# Mutational analysis of a nanobody against a PAAR domain-containing protein

The target was a PAAR domain-containing protein from Gammaproteobacteria.

Target sequence: MSNKAVIRLNDTMDHGGKVITAIDGYVYQGIPVAGKGDLVVCPKCEDTFPIVEGSESLKYQGRQITLEGMCTACGAKLITSQKKLLA

Starting nanobody, numbered sequentially along the chain: EVQLVESGGGLVQPGRSLTLSCAASGFISDDTVVTWYRQAPGKQRELVAFIHKDNIDYADSVKGRFTISRDNAKNSIYLQMNSLRPEDTALYYCAAIILSGGYGLEYKKYWGQGTQVTVSS

Predicted complex (target, then binder):
Amino acid sequence: MSNKAVIRLNDTMDHGGKVITAIDGYVYQGIPVAGKGDLVVCPKCEDTFPIVEGSESLKYQGRQITLEGMCTACGAKLITSQKKLLA
Amino acid sequence: EVQLVESGGGLVQPGRSLTLSCAASGFISDDTVVTWYRQAPGKQRELVAFIHKDNIDYADSVKGRFTISRDNAKNSIYLQMNSLRPEDTALYYCAAIILSGGYGLEYKKYWGQGTQVTVSS
């Protein structure tokens, strides 16, 4: 079983920047959870990009939930701000 | 479909202010991600600011001087630029990303043509 933390709105990346969209209906500790296809802003690449990975086992209404270490289209890896909601 | 038209650029002296507008000719909503970019001749494009719902942020180079805002009644996004410097001289343009297709997450991205800002004595 993976012990990877779920990514949420405003979580950072190893390029800098942050997750800027998320799933409105799936909230953990007041912050919406991010899924495959949500957007990040990347200051290294000077643009917005989609998250291109998500969990095969944790989904919400058909959307794959994104976990720490997963990638964006610009190659950034997502960094979690919490370690309690794992998949 | 959406068309974006920027306006409000011009020639100003250092230390002055300008307000740029990004007017949309199709429906946009709080779910629309709107970004402002700028590009000076011979330089790489910079992402200046974005807005999505209440989520706003700025490039470090403009933080504290620029403010992005949304007016849904006018279907417009604004960039208030204060304390302008010569290094802010650039073509400023907006882009919008609109989700369609519900769970499919189909994205459509629309670009404006840009408005020139020149900061010079």
């Amino acid at each position: 079983m993976s012990n990877k933390a779920v990514i949420r709105l405003n979580d950072t990346m190893d390029h800098g920047g942050k997750v800027i969209t998320a799933i409105d209906g799936y909230v953990y500790q007041g912050i919406p959870v991010a899924g495959k296809g949500d957007l990040v802003v990347c200051p290294k690449c000077e643009d917005t990009f989609p998250i291109v990975e998500g969990s095969e086992s944790l989904k919400y209404q058909g959307r794959q939930i994104t976990l720490e270490g997963m990638c964006t289209a610009c190659g950034a890896k997502l960094i979690t701000s919490q370690k309690k909601l794992l998949a | 479909e959406v068309q974006l038209v920027e306006s409000g650029g011009g020639l100003v002296q250092p230390g002055r202010s300008l307000t740029l507008s990004c007017a949309a000719s199709g429906f946009i909503s709080d779910d629309t991600v709107v970004t402002w970019y700028r590009q000076a001749p011979g330089k790489q494009r910079e992402l200046v600011a974005f807005i999505h719902k209440d989520n706003i942020d700025y490039a470090d180079s403009v933080k504290g001087r620029f403010t992005i805002s949304r007016d849904n009644a006018k279907n417009s996004i604004y960039l208030q630029m204060n304390s302008l410097r010569p290094e802010d001289t650039a073509l400023y343009y907006c882009a919008a990303i609109i989700l369609s297709g519900g769970y499919g997450l189909e994205y459509k991205k629309y670009w404006g043509q840009g408005t020139q800002v020149t900061v010079s004595s």

All structures and effects on binding described here were computational predictions, and none was measured.

## Step 1: His52Leu

Engineered into the starting design, the first baseline, His52Leu was predicted to loosen binding. In CDR2, His52 had hydrogen-bonded to the backbone of target Ile20 and rested against Thr21. Leucine touched only Ile20, and binder Val33 and Leu47 lost contact with target Leu39 and Val41, respectively. A flat ring may suit this site better than a branched chain.

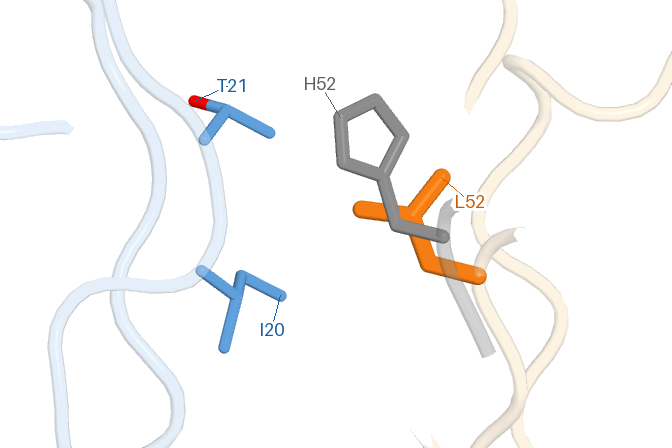
His52Leu beside target Ile20 and Thr21, with the old side chain in gray, the new one in orange and target residues in blue. These views use one predicted model apiece and draw its polar contacts as dashes; the text goes by what most predictions agree on, which may be fewer bonds.

## Step 2: Asn55Tyr and Tyr103Lys

Asn55Tyr and Tyr103Lys together were expected to lower affinity sharply. Asn55 in CDR2 had hydrogen-bonded to target Asn10 and Lys18, while Tyr103 in CDR3 had lain against target Gln61. The variant could not be placed reliably on the target, and this step alone could not separate the mutations.

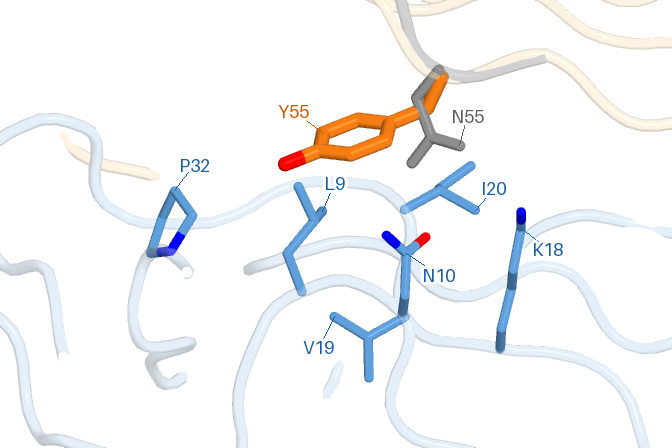
Asn55Tyr near target Asn10, Lys18 and Ile20, with the variant superimposed on the earlier design's pose.

## Step 3: Leu105Val

According to the prediction, the Leu105Val variant bound about as well as the baseline. The shorter CDR3 side chain still met target Gly37 but no longer reached Arg63, while binder Leu99 gained contact with target Leu39. Packing against Arg63 appeared dispensable, although leucine was retained.

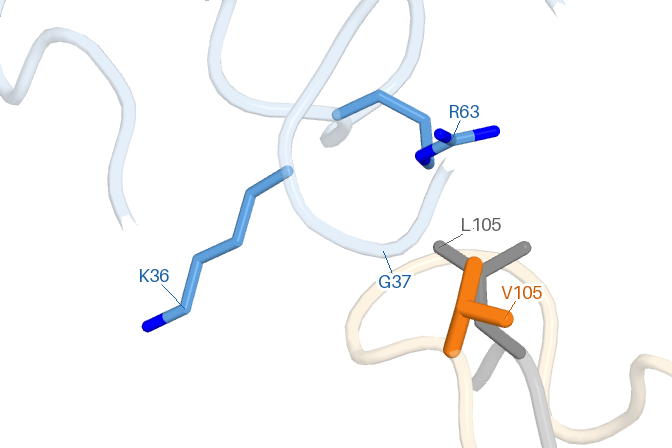
Leu105Val beside target Lys36, Gly37 and Arg63.

## Step 4: Asn55Tyr

With Asn55Tyr alone, predicted recognition of the target was far poorer than in the baseline. No dependable binding mode emerged, so this mutation sufficed for a large loss without Tyr103Lys. A bulky ring probably could not fit where the small amide had bonded to target Asn10 and Lys18.

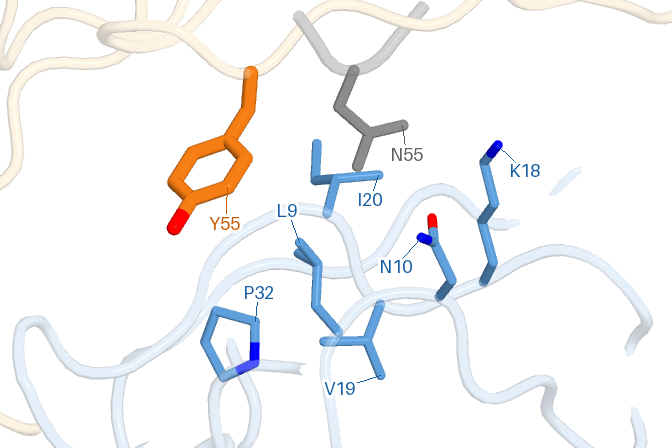
Asn55Tyr among target Leu9, Asn10, Lys18, Val19, Ile20 and Pro32.

## Step 5: Leu105Trp

Leu105Trp seemed to leave modelled affinity intact and was not adopted. Like leucine, tryptophan lay against target Gly37 and Arg63, suggesting room for a larger side chain. Elsewhere, binder Leu99 gained contact with target Leu39, and binder Asp57 stopped packing against target Lys18.

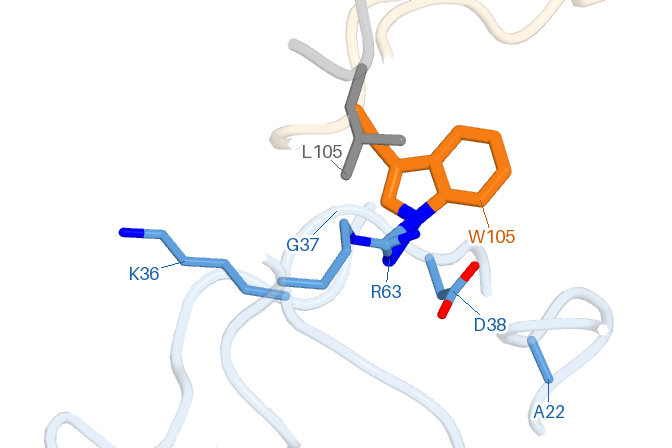
Leu105Trp near target Lys36, Gly37, Asp38 and Arg63.

## Step 6: Phe50Arg

Introduced into the baseline, Phe50Arg was predicted to weaken binding greatly. Phe50 in CDR2 had covered target Lys18, Ile20 and Val41, whereas the variant had no trustworthy placement. Arginine presumably matched this patch poorly, bringing a positive charge to hydrophobic side chains and a lysine.

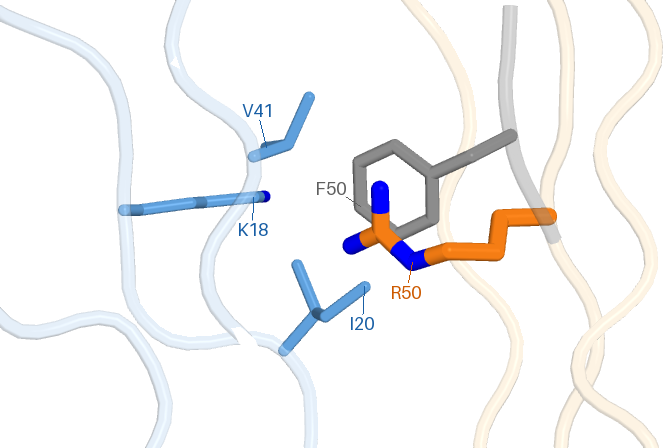
Phe50Arg beside target Lys18, Ile20 and Val41.

## Step 7: Leu99Ile and Lys108Arg

Leu99Ile and Lys108Arg in CDR3 were expected to leave affinity essentially unchanged. Isoleucine reached target Leu39, where leucine had made no steady contact, but position 108 engaged the target with neither side chain. Binder Asp57 again lost its packing against target Lys18. Neither mutation was kept.

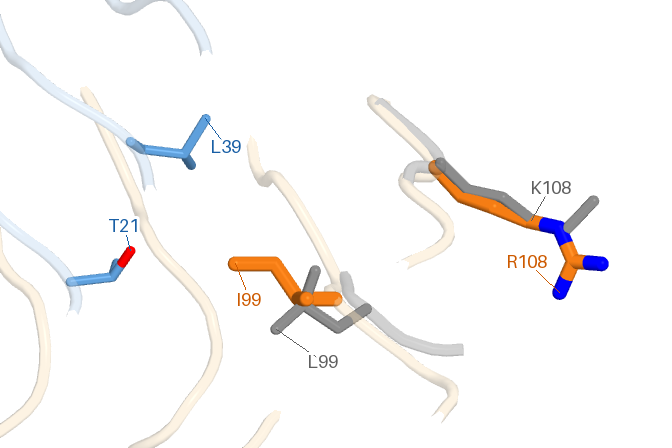
Leu99Ile and Lys108Arg, shown with target Thr21 and Leu39.

## Step 8: His52Leu and Lys53Asp

The variant carrying His52Leu and Lys53Asp was computed to bind far worse than the baseline and could not be positioned with confidence. It removed both the histidine beside target Ile20 and Thr21 and the CDR2 lysine that formed a salt bridge with target Asp24. The loss exceeded that of His52Leu alone, plausibly because the new aspartate repelled Asp24.

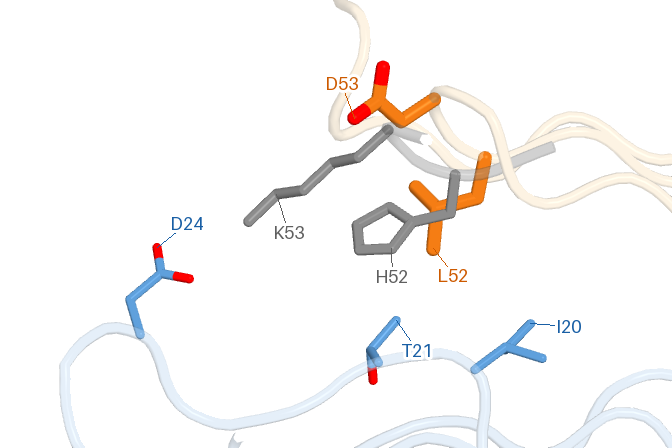
His52Leu and Lys53Asp near target Ile20, Thr21 and Asp24.

## Step 9: Asp31Lys and Lys53Tyr

With Asp31Lys and Lys53Tyr, predicted recognition roughly equalled that of the baseline, which was retained. The CDR1 mutation at position 31 removed a negative charge near target Asp24, while Lys53Tyr removed the salt bridge to it. Both new residues only grazed Asp24, and binder Asp57 no longer packed against target Lys18. Relief of repulsion may have offset the lost attraction.

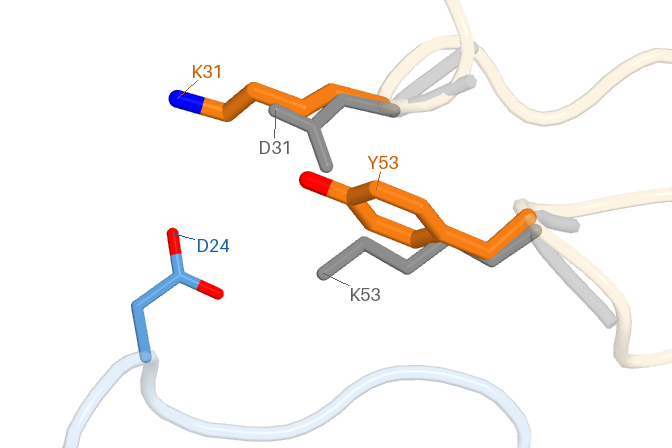
Asp31Lys and Lys53Tyr around target Asp24.

## Step 10: Leu99Arg

Leu99Arg seemed to enhance affinity in the prediction, and the variant became the baseline. Whereas leucine had lacked a stable partner, arginine formed a salt bridge with target Asp38 and both packed against and hydrogen-bonded to Thr21. Binder Asp31 also no longer lay close to target Asp24. These changes apparently outweighed placing the arginine near the like charge of target Arg63.

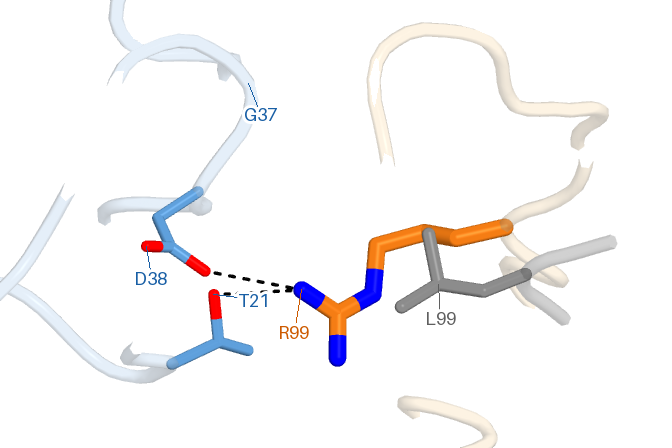
Leu99Arg beside target Thr21, Gly37 and Asp38.

## Step 11: His52Tyr and Arg99Leu

Built into the new baseline, His52Tyr and the reversion Arg99Leu were predicted to preserve binding, and were not carried forward. Tyrosine stayed against target Thr21 without the hydrogen bond to Ile20. Leucine exchanged the polar contacts of arginine for packing against target Thr21 and Leu39, which may have compensated. However, binder Phe50 and Tyr103 lost contact with target Lys18 and Arg63, respectively, so the contacts did not fully explain the tolerance.

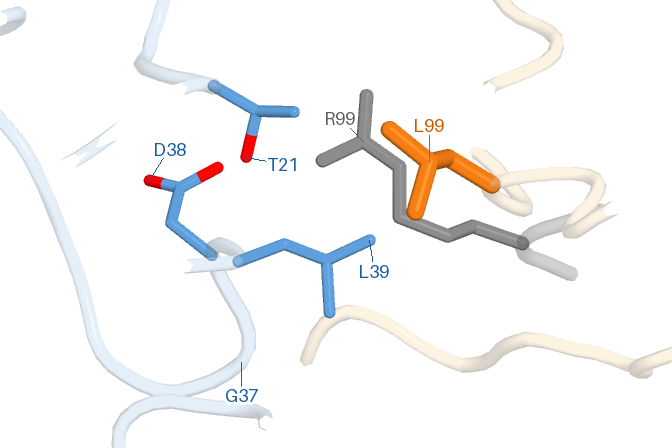
Arg99Leu beside target Thr21, Gly37, Asp38 and Leu39.

## Step 12: His52Tyr

His52Tyr alone was expected to leave affinity intact, and histidine was retained. Tyrosine again rested on target Thr21 without bonding to the Ile20 backbone. Set against His52Leu, this suggested that a ring lying on Thr21 mattered more than the hydrogen bond.

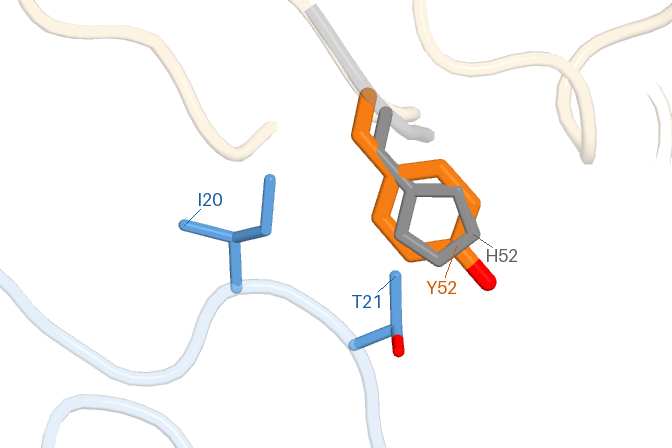
His52Tyr beside target Ile20 and Thr21.

## Step 13: Ile56Thr and Arg99Ile

According to the prediction, the variant with Ile56Thr and Arg99Ile bound much like the baseline, which remained in place. In CDR2, threonine brushed target Lys18, where isoleucine had made no lasting contact. Ile99 gave up target Thr21 and Asp38 for Leu39. Binder Leu105 gained contact with target Gly37, and binder Asp31 again approached target Asp24. Hydrophobic packing at position 99 may have substituted for polar contacts, although the mutations were not separated.

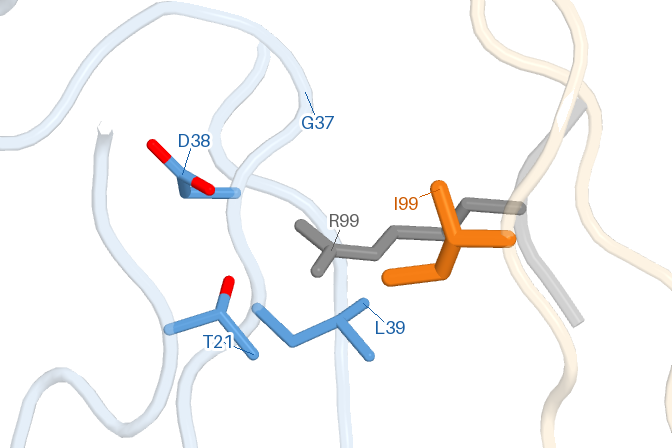
Arg99Ile beside target Thr21, Gly37, Asp38 and Leu39.

## Step 14: Ile97Thr and Tyr107Val

With Ile97Thr and Tyr107Val, predicted recognition improved, and both CDR3 mutations joined the baseline. Threonine kept the contact of isoleucine with target Leu39. Tyrosine had leaned on target Pro50, whereas valine only skimmed Gly37, Leu39 and Pro50. Binder Arg99 now also packed against Leu39, so the smaller side chains may have let the loop settle more favorably. Neither mutation could be credited individually.

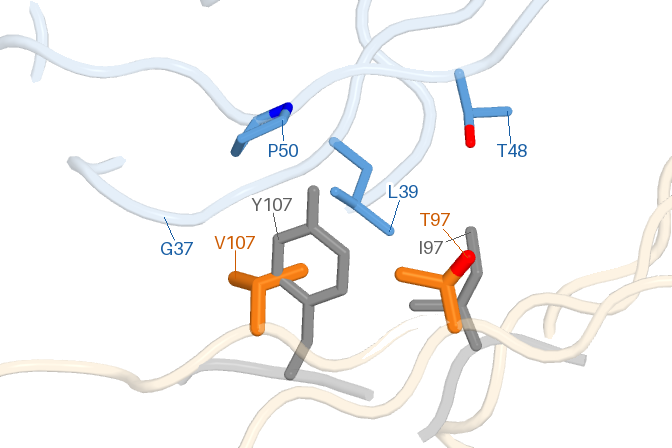
Ile97Thr and Tyr107Val near target Gly37, Leu39, Thr48 and Pro50.

## Step 15: Lys109Arg

Lys109Arg seemed to diminish computed affinity severely. This CDR3 position kept its salt bridge with target Asp47, adding packing there and a hydrogen bond to the Thr48 backbone. However, nanobody framework residues Tyr37 and Arg45 lost their hold on Asp47, while binder Gln44 engaged target Pro43 and Glu46. The larger cation probably disrupted the arrangement around Asp47, at a cost the new contacts did not repay.

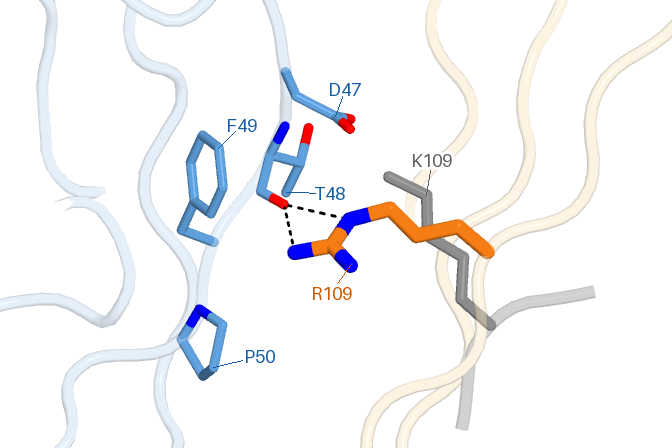
Lys109Arg beside target Asp47, Thr48, Phe49 and Pro50.

## Step 16: Val33Asp and Tyr103Ser

Engineered into the baseline, Val33Asp and Tyr103Ser were predicted to loosen binding greatly. Position 33 in CDR1 still met target Leu39, but now pressed a carboxylate against a hydrophobic side chain. Ser103 lost the contact of tyrosine with target Gly62 and scarcely reached Lys36 and Arg63. Binder Phe50 also parted from target Val41, although binder Asp57 regained packing against target Lys18. Burial of charge was a plausible cause, but neither mutation was tested alone.

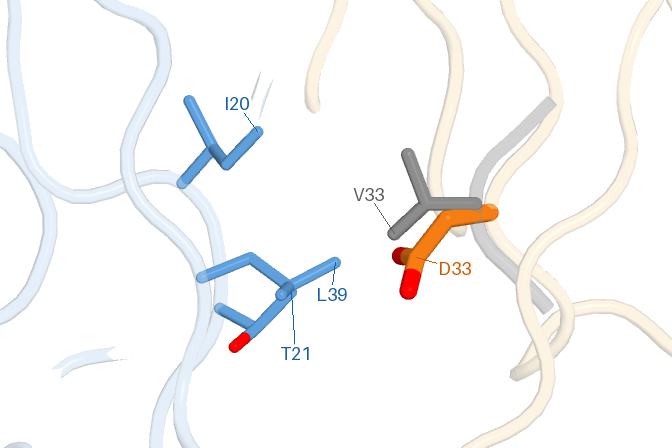
Val33Asp near target Ile20, Thr21 and Leu39.

## Step 17: Val33Met and Phe50Ile

Val33Met and Phe50Ile were expected to leave affinity about the same and were not adopted. Methionine reached target Thr48 as well as Leu39, whereas isoleucine kept only Ile20 of the patch that phenylalanine had covered. Binder Asn55 regained hydrogen bonds to target Asn10 and Lys18, binder Asp57 traded its Lys18 salt bridge for packing, and binder Thr97 left Leu39. Keeping both mutated positions hydrophobic may have made this rearrangement tolerable.

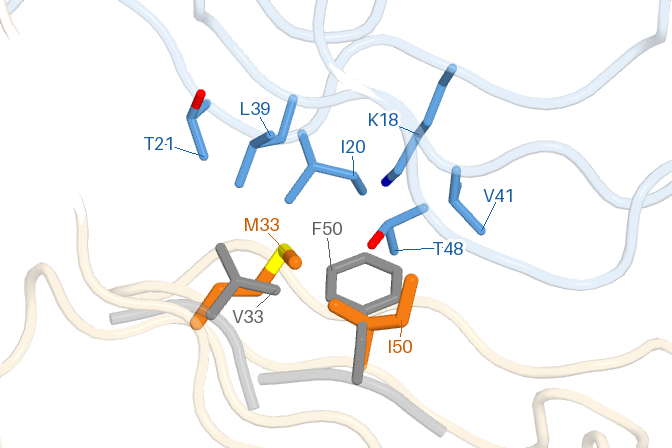
Phe50Ile and Val33Met near target Lys18, Ile20, Leu39, Val41 and Thr48.

## Step 18: Gly102Glu

The Gly102Glu variant was modelled as binding much like the baseline, and glycine was retained. This CDR3 glycine had only marginal contact with target Arg63, and glutamate found no steady partner despite its complementary charge. Binder Arg99 lost its contacts with target Thr21 without evident cost.

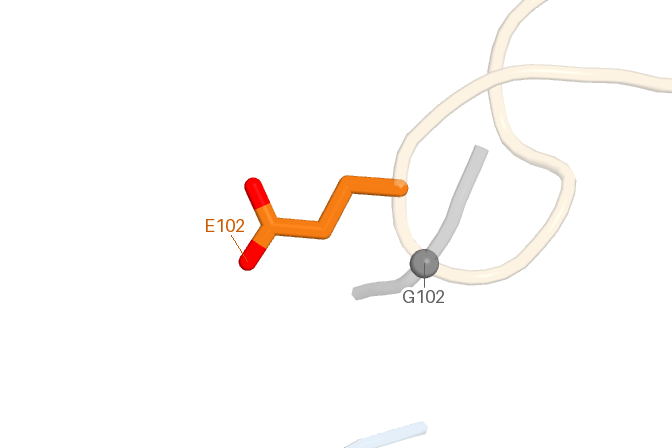
Gly102Glu, with no target residue close enough to be drawn.

## Step 19: His52Lys and Leu105Ala

With His52Lys and Leu105Ala, predicted recognition was far poorer than in the baseline. Lysine still touched target Thr21, and position 105 moved from target Gly37 to Lys36. Binder Arg99 lost its contacts with target Thr21 and Leu39. A flexible cation in place of a ring may have displaced Arg99, or alanine may have left CDR3 poorly supported; the pair did not distinguish these explanations.

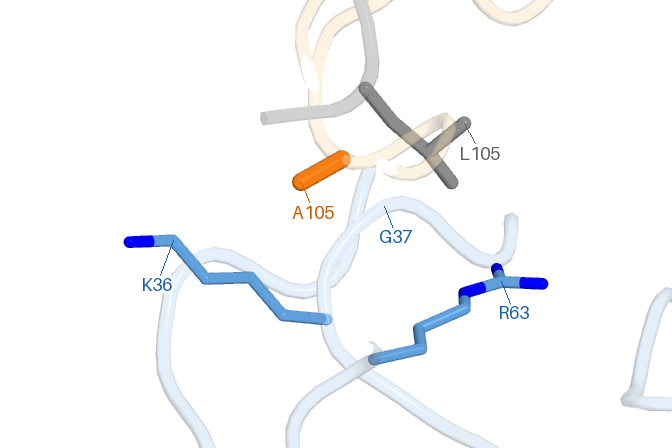
Leu105Ala beside target Lys36, Gly37 and Arg63.

## The design carrying Ile97Thr, Leu99Arg and Tyr107Val

The best design was the baseline established in step 14. It was predicted to bind far better than the starting nanobody, with moderate confidence in the modelled interface.

Final sequence: EVQLVESGGGLVQPGRSLTLSCAASGFISDDTVVTWYRQAPGKQRELVAFIHKDNIDYADSVKGRFTISRDNAKNSIYLQMNSLRPEDTALYYCAATIRSGGYGLEVKKYWGQGTQVTVSS

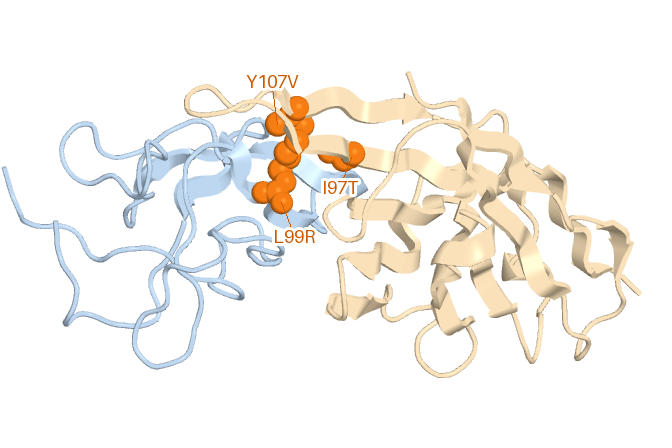
The final complex, with the target in pale blue, the binder in pale orange and side chains that differ from the start as orange spheres.

The predictions favored an interface shared between the nanobody's framework and loops. Binder Tyr37, Arg45 and Lys109 converged on target Asp47, while binder Leu47 lay against target Val41, Glu46 and Asp47. Hydrophobic side chains were favored at binder positions 33 and 50, facing target Leu39 and Ile20. CDR2 fared best with a histidine or tyrosine ring at position 52 against target Thr21 and a compact asparagine at 55, which in the final design bonded to the Ile20 backbone. Binder Lys53 and Asp57 paired with target Asp24 and Lys18, respectively.

In CDR3, the favored combination was Thr97 and Val107 with Arg99, which reached target Thr21, Asp38 and Leu39, although hydrophobic residues at 99 fared comparably alongside other mutations. Position 105 accepted leucine, valine or tryptophan against target Gly37.

The predictions argued against tyrosine at binder position 55, leucine at 52, and arginine at 50 or 109, even though the last preserved the charge. On the evidence of paired mutations only, they also disfavored aspartate at 33 or 53, and lysine at 52 combined with alanine at 105.